The target is a bacterial aldehyde-activating protein.

Target sequence: MATSQCSCGKLKLTLPADPEMVVVCHCIACQRRTGSAFGVGAFYRRDAVTVLGSAKEFSRLADSGGVVRSYFCTECGSTVYWLAERLPSMIAIAAGTILGYPKSRIADKSVFECTSWDWIEVDARERFSEGAVR

Starting minibinder sequence: QPSDFRDALFEAAEDLIAEDARRSADGSLSKARRRFRRRIERARRRYGGNMSLRNAIFAIFIPDMF

Predicted complex (target, then binder):
């Protein structure tokens, strides 16, 4: 088992050691969420993850028109995980919040490269200009 | 036991197929299932068939997750 936490440690998750899927997303929403060039989501079955502590929800529409609910710590502002309405059995973890993330684990996918920054290159098994499949 | 994540993806795929059938003029589940199979085959052909079925189904839901 591994641990994920917000910056201040008040929001913690316990989760399996290996994510089921790792995605680098260059979309505008991920850039805004992170204040950075891209976000990295590590995906798990929701029932394999335990949330400890309090988080505040922020809801928005995904590109598909479905709802995505993000959860952040009100003390430090870190977004730690999010839930997609269309995949209720899954949970996405902001990979940078995972303590001891396996540094040799490359991303399975790099998506929405149409909005990636010119000087950013990420190593990923599969690359997509937009979502992974059109 | 290793299929728990896979089972979740297949359940979401069945829901998507059912929704597609309800939106269609004839309500045909079999036609919706064929459309879904074509999306999967397109994704897999992009990578020479090397993308697993699990990974191809996951890819369909990327626009829902970000």
């Amino acid at each position: 088992m591994a641990t994920s936490q917000c910056s201040c440690g008040k929001l913690k998750l316990t989760l399996p050691a290996d994510p089921e899927m790792v995605v680098v997303c260059h979309c505008i929403a991920c850039q805004r969420r992170t204040g950075s060039a891209f976000g990295v989501g590590a995906f798990y079955r929701r029932d394999a993850v335990t949330v400890l502590g309090s988080a505040k929800e922020f809801s928005r529409l995904a590109d598909s028109g479905g709802v995505v609910r993000s959860y952040f710590c009100t003390e430090c502002g870190s977004t730690v995980y999010w839930l997609a309405e269309r995949l209720p059995s899954m949970i996405a973890i902001a990979a940078g919040t995972i303590l001891g993330y396996p540094k040799s684990r490359i991303a399975d996918k790099s998506v929405f490269e149409c909005t990636s920054w010119d000087w950013i290159e990420v190593d990923a098994r599969e690359r997509f200009s937009e979502g992974a499949v059109r | 036991q290793p299929s728990d994540f896979r089972d979740a993806l297949f359940e979401a795929a069945e829901d998507l197929i059912a929704e597609d059938a309800r939106r269609s003029a004839d309500g045909s589940l079999s036609k919706a299932r064929r459309r879904f199979r074509r999306r999967i085959e397109r994704a897999r052909r992009r990578y020479g068939g090397n993308m697993s079925l699990r990974n191809a189904i996951f890819a369909i839901f990327i626009p829902d997750m970000f």

All structures and outcomes described here are computed predictions, plausible but not confirmed by measurement.

## Trial 1: F58M, D64A and M65L

Making F58M, D64A and M65L together gives a predicted loss against the starting design, which serves as the reference until a variant improves on it.

All three positions lie in the binder's third helix. In the reference, F58 rests against target M21, V23, F43 and K109, while D64 forms a hydrogen bond with target S64 and a salt bridge with R86. Binder M65 sits against target F43 and L87. The variant cannot be placed reliably on the target, and the loss cannot be assigned to any one substitution.

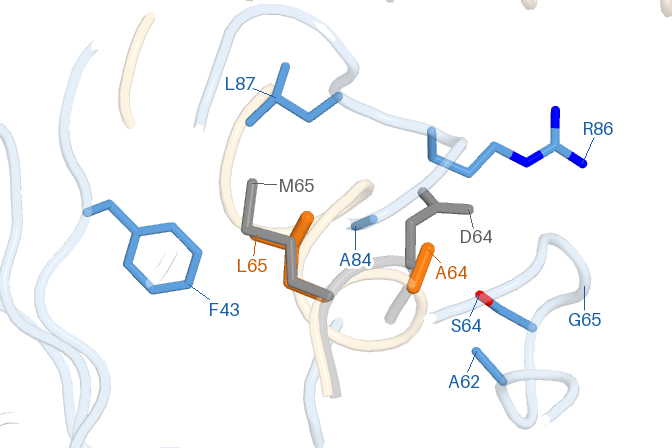
M65L and D64A near target F43, S64, R86 and L87, with old side chains in gray, new ones in orange and target residues in blue. Only one of the repeated predictions is pictured each time, with dashes for its possible hydrogen bonds; the text counts only contacts that most of the models share.

## Trial 2: A59L

A59L, also in the third helix, brings a large predicted gain. The alanine only grazes target K109 and A132, whereas leucine settles against F128 and G131. The longer side chain probably fills space beside the aromatic ring and buries more hydrophobic surface.

Other contacts shift too. Binder Y47 gains a hydrogen bond to the backbone of target E130, and binder N55 gains one to K109. In the first helix, F5 loses touch with target E20 and Y44, and L9 with M90. This variant becomes the reference.

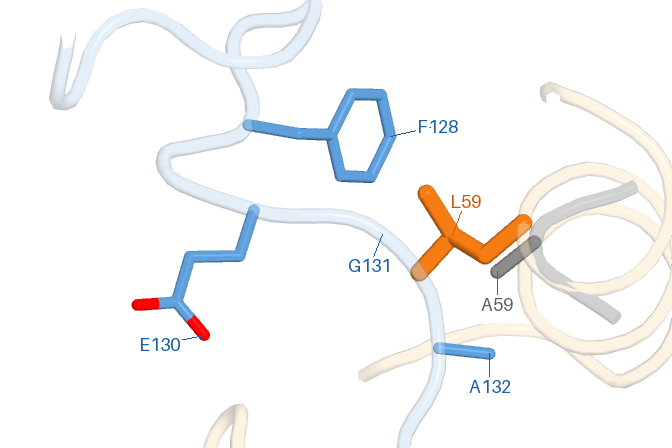
A59L beside target F128, G131 and A132, with the old binder overlaid on the new pose.

## Trial 3: N55Y

One helical turn away, N55Y causes a large predicted loss. The reference asparagine hydrogen-bonds to target K109 and E126 while lying against F128. With tyrosine, no dependable bound arrangement emerges. A compact amide can both donate and accept hydrogen bonds at close range, and a bulky ring probably cannot reproduce that geometry. N55 stays.

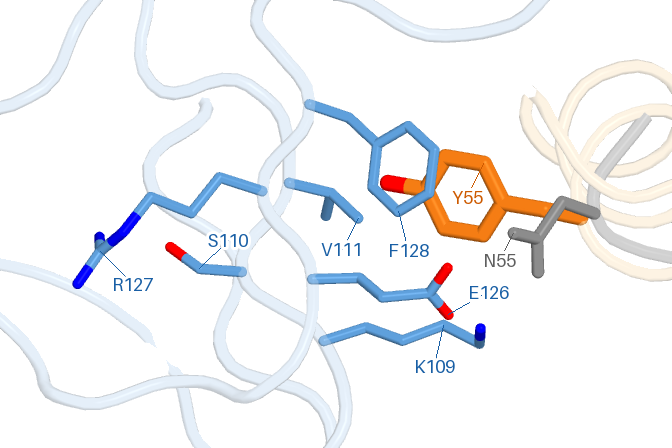
N55Y near target K109, E126 and F128, with the variant overlaid on the earlier design's pose.

## Trial 4: D4A

D4A, near the start of the first helix, yields a predicted gain. In the reference, aspartate makes only glancing contact with target E20 and M90; alanine tucks against E20 and R45. Removing a negative charge near the target's glutamate may let this end of the helix sit more comfortably. The reference now carries D4A and A59L.

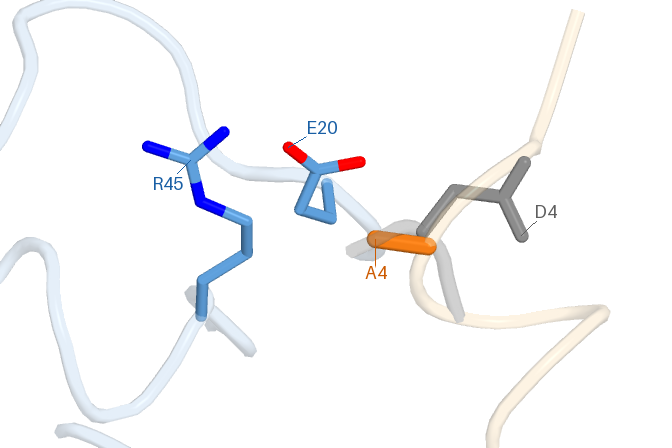
D4A next to target E20 and R45.

## Trial 5: F61K

The result of F61K, in the third helix, is a large predicted loss. Phenylalanine lies against target R86, and the lysine variant has no well-defined position on the target. An aromatic ring is a good partner for arginine, so the likely problem is trading that pairing for neighboring positive charges. The reference keeps F61.

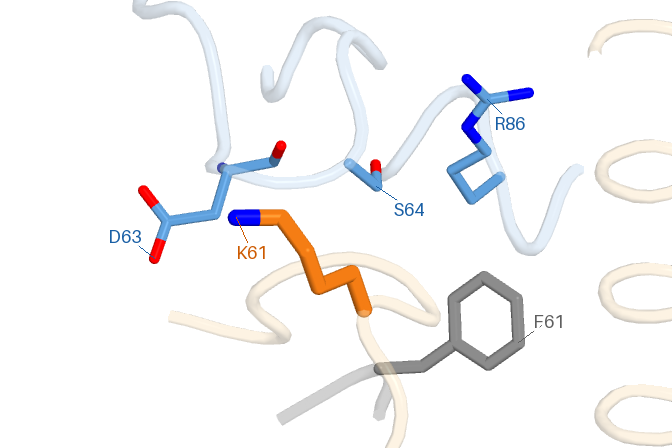
F61K near target D63, S64 and R86, with the variant superimposed on the earlier design's pose.

## Trial 6: F5K

In the first helix, F5K leads to a large predicted loss. F5 nestles among target M21, F43 and M90, a hydrophobic patch that offers little to a charged group, and lysine finds no lasting contact.

Binder A4 also loses its contacts with target E20 and R45, and binder E19 loses its salt bridge to R86, although a new one joins binder E11 to target R45. This suggests that F5 helps position the whole helix, and it is retained.

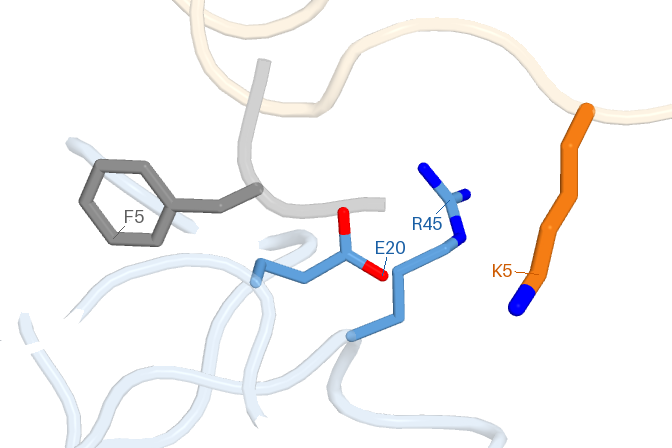
F5K with target E20 and R45, the old binder superimposed on the new pose.

## Trial 7: A43V, M65L and F66M

Combining A43V, M65L and F66M produces a predicted gain. In the second helix, A43 has no stable partner, but valine reaches target V133. L65 does what the methionine did, touching target F43 and L87 and hydrogen-bonding to W82 through its backbone.

At the binder's C-terminus, M66 keeps the phenylalanine's contacts with target V23, C25, C30 and G41 and adds F43. It gives up R33, V40, W82 and a backbone hydrogen bond to R60. Elsewhere, binder A12 now meets target L87. The new valine contact or methionine's flexibility could be responsible, but the trial does not separate them. All three substitutions join the reference.

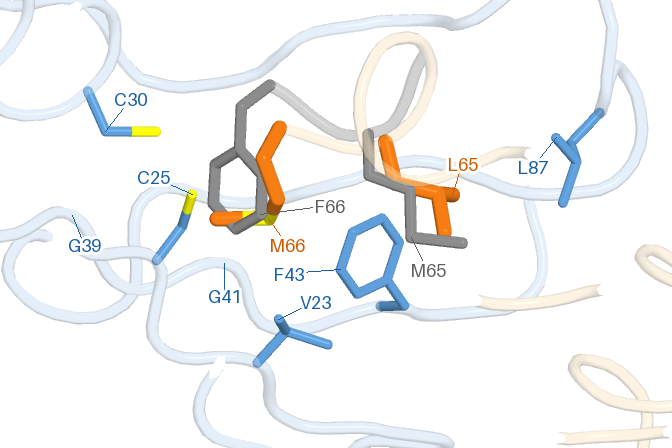
F66M and M65L among target V23, C25, C30, G41, F43 and L87.

## Trial 8: L9G

A large predicted loss follows from L9G in the first helix. Direct contacts do not explain it, since leucine and glycine both merely brush target L87. Nearby, binder A12 loses its contact with that same residue. Glycine tends to destabilize helices, and removing leucine may also loosen the binder's own core. L9 remains.

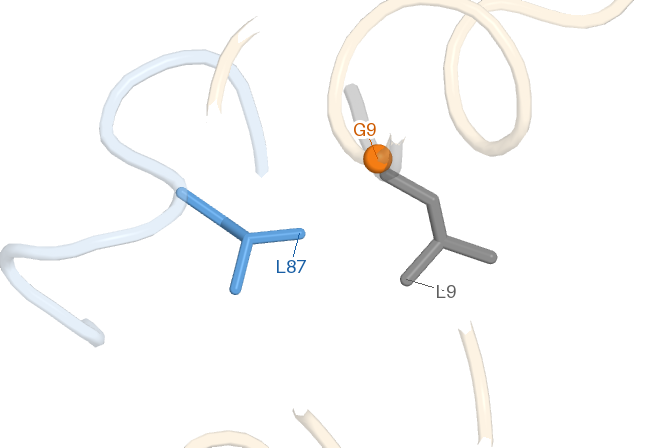
L9G beside target L87.

## Trial 9: F58Y, L65I and M66I

Together, F58Y, L65I and M66I amount to a large predicted loss. Y58 retains the contacts with target V23, K109 and V111, and I65 keeps the same partners as leucine. The clearest change is at binder position 66, where isoleucine holds on to target C25 but leaves V23, C30, G41 and F43 for C27 and F112.

A short, branched side chain may be unable to reach where methionine does. The added hydroxyl at 58 or the altered branching at 65 could also contribute. None of the three is kept.

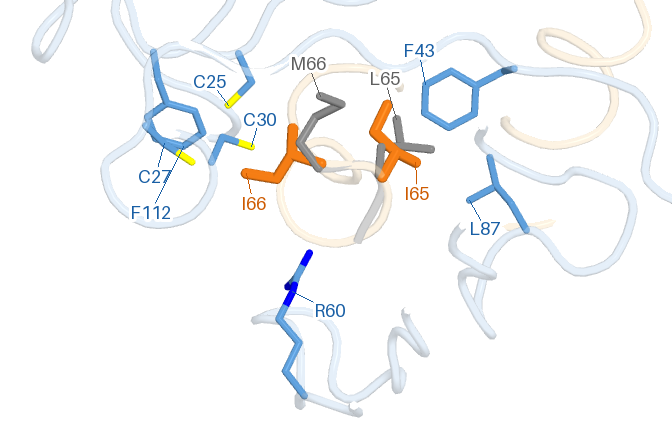
M66I and L65I among target C25, C27, C30, F43, L87 and F112.

## Trial 10: D64V

D64V, late in the third helix, gives a large predicted loss. The reference aspartate lies against target A62 and R86 and hydrogen-bonds to S64. Valine offers neither a side-chain hydrogen bond nor a negative charge to complement the arginine, which plausibly explains why the variant's placement is uncertain. The loss in trial 1, which included D64A, is consistent with this reading. D64 stays.

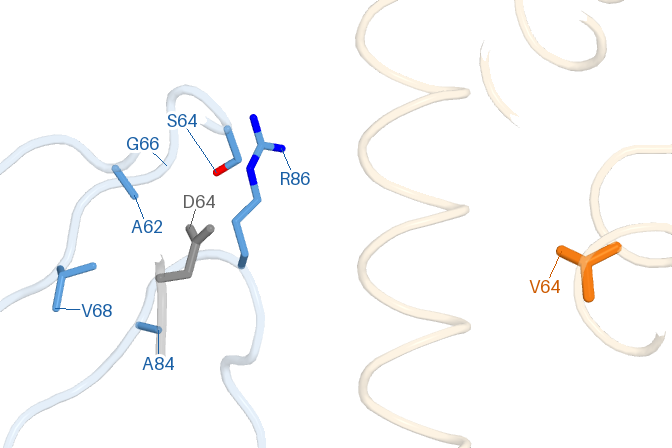
D64V near target A62, S64 and R86, with the variant overlaid on the earlier design's pose.

## Trial 11: A4P

With A4P, the prediction is essentially unchanged. Proline touches target E20 and R45 as alanine does, though the backbone hydrogen bond to E20 disappears. Proline is often tolerated near the start of a helix, and being small and uncharged may matter more here than that bond. The reference keeps alanine.

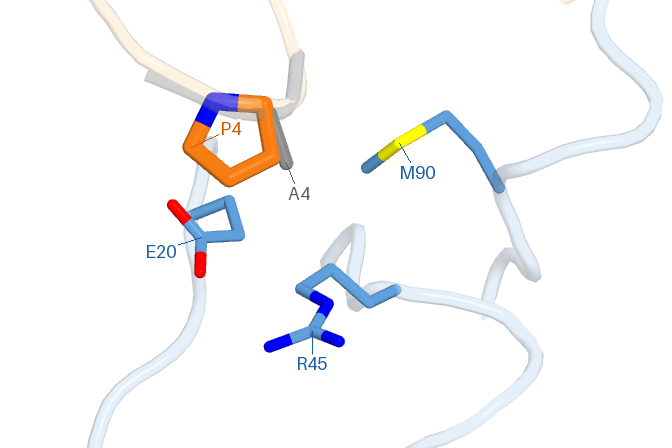
A4P beside target E20, R45 and M90.

## Trial 12: R42I, Y47R and M51S

Changing the second helix and the following loop with R42I, Y47R and M51S results in a large predicted loss. In the reference, Y47 and M51 both lean on target F128, Y47 hydrogen-bonds to the backbone of E130, and R42 only skims target V133.

None of the replacements maintains contact with the target. Stripping hydrophobic cover from F128 is a likely cause, although the individual effects are unresolved. The reference stands.

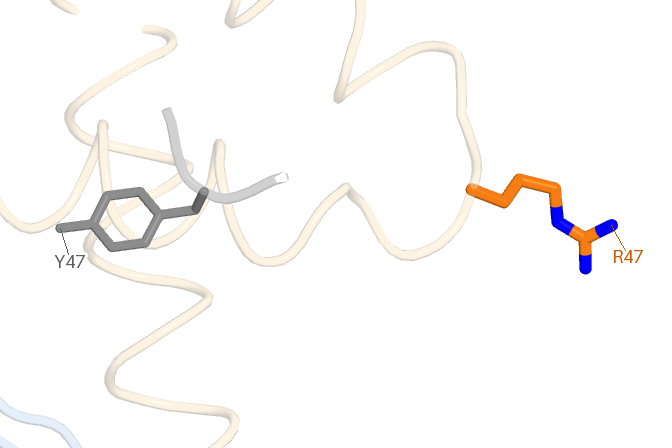
Y47R with the old binder overlaid on the new pose and no target residue close enough to draw.

## Trial 13: A12D

For A12D, in the first helix, the outcome is a large predicted loss. Alanine touches target L87; aspartate keeps that contact, adds P88 and hydrogen-bonds to S89. Those additions alone would not suggest a loss.

Placing a charge against leucine may cost more in lost hydration than the hydrogen bond repays. Binder R23 also ends up near the like-charged target R86, and binder P63 no longer rests on target D63. A12 is retained.

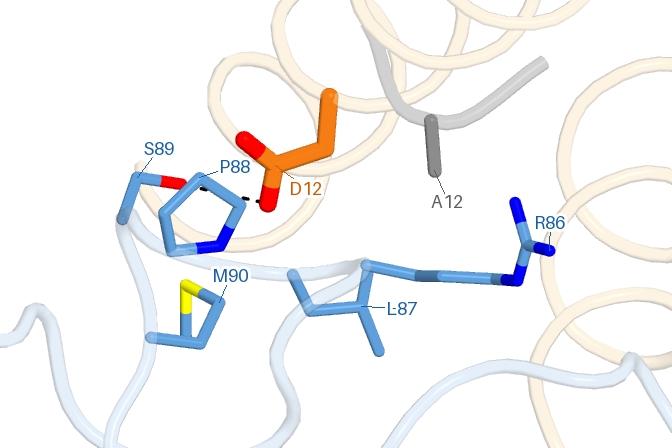
A12D alongside target R86, L87, P88 and S89.

## Trial 14: A4P, F5H and M66F

The combination of A4P, F5H and M66F shows a large predicted loss. F66 keeps methionine's partners and recovers target V40, W82 and the backbone hydrogen bond to R60. At the other end of the binder, P4 loses touch with the target, and H5 leaves the hydrophobic patch to just graze target E20. The salt bridge from binder E19 to target R86 goes too.

A4P alone was neutral and F66 was present in earlier references, so F5H is the leading suspect. The resemblance to F5K supports that inference without proving it. The reference is unchanged.

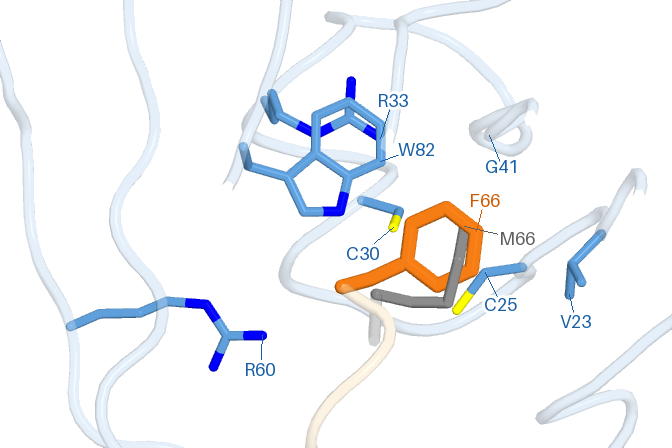
M66F among target V23, C25, C30, R60 and W82.

## Trial 15: P63W, L65Y and M66E

At the binder's C-terminal end, P63W, L65Y and M66E bring a large predicted loss. Reference P63 sits against target D63 and makes a backbone hydrogen bond to R60, while L65 and M66 cover largely hydrophobic surface around target F43.

The variant yields no trustworthy complex. Two bulky rings may crowd the site, and glutamate seems poorly suited to methionine's nonpolar surroundings, but their separate effects are unknown. All three are dropped.

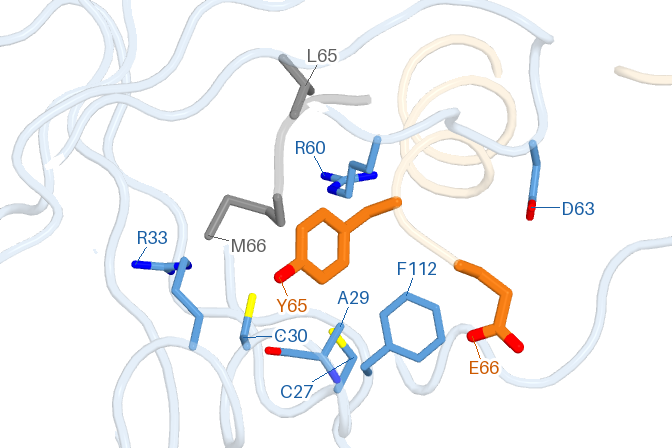
M66E and L65Y near target C30, R33, R60 and F112, with the variant superimposed on the earlier design's pose.

## Trial 16: F58E

F58E, in the third helix, causes a large predicted loss. Phenylalanine spans target V23, K109 and V111. Glutamate forms a salt bridge with K109 but abandons the valines, while binder N55 stops resting on target F128 and binder I62 on F112. The charge pair apparently cannot make up for the lost hydrophobic packing, and F58 stays.

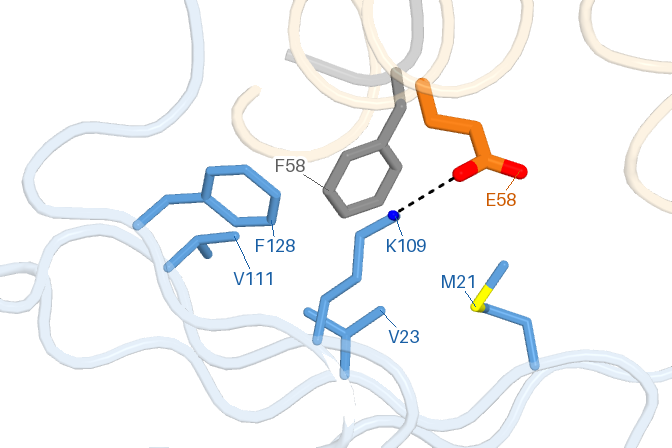
F58E among target M21, V23, K109, V111 and F128.

## What the predictions favor

The best design overall is the reference set in trial 7. It carries D4A, A43V, A59L, M65L and F66M, and represents a large predicted gain over the start, with a confidently modelled interface.

Final sequence: QPSAFRDALFEAAEDLIAEDARRSADGSLSKARRRFRRRIERVRRRYGGNMSLRNAIFLIFIPDLM

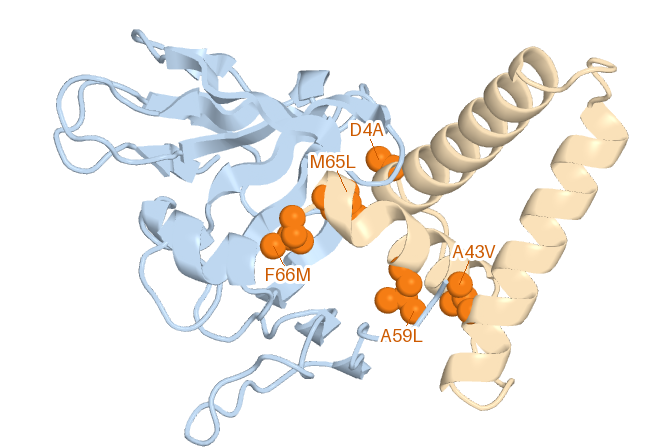
The whole final complex, with the target in pale blue, the binder in pale orange and side chains that differ from the start as orange spheres.

The predictions favor a mostly hydrophobic interface centered on the binder's third helix and tail. Phenylalanine at 58 covers target V23 and V111, with binder I62 alongside. Leucine is strongly preferred to alanine at 59, where it joins Y47 and M51 around target F128. Positions 65 and 66 suit nonpolar side chains, and the best combination tried is leucine and methionine together with valine at 43.

Around that core, the favored binder has an amide at 55 for target K109 and E126, an aspartate at 64 for target S64 and R86, and an aromatic ring at 61 against that same arginine. Its first helix does best with a small uncharged residue at 4, phenylalanine at 5, leucine at 9 and alanine at 12.

The predictions argue against charges at the nonpolar contact positions 5, 12, 58 and 61, even when they add a hydrogen bond or salt bridge. They also disfavor glycine at 9, a bulky ring at 55 and a nonpolar side chain at 64.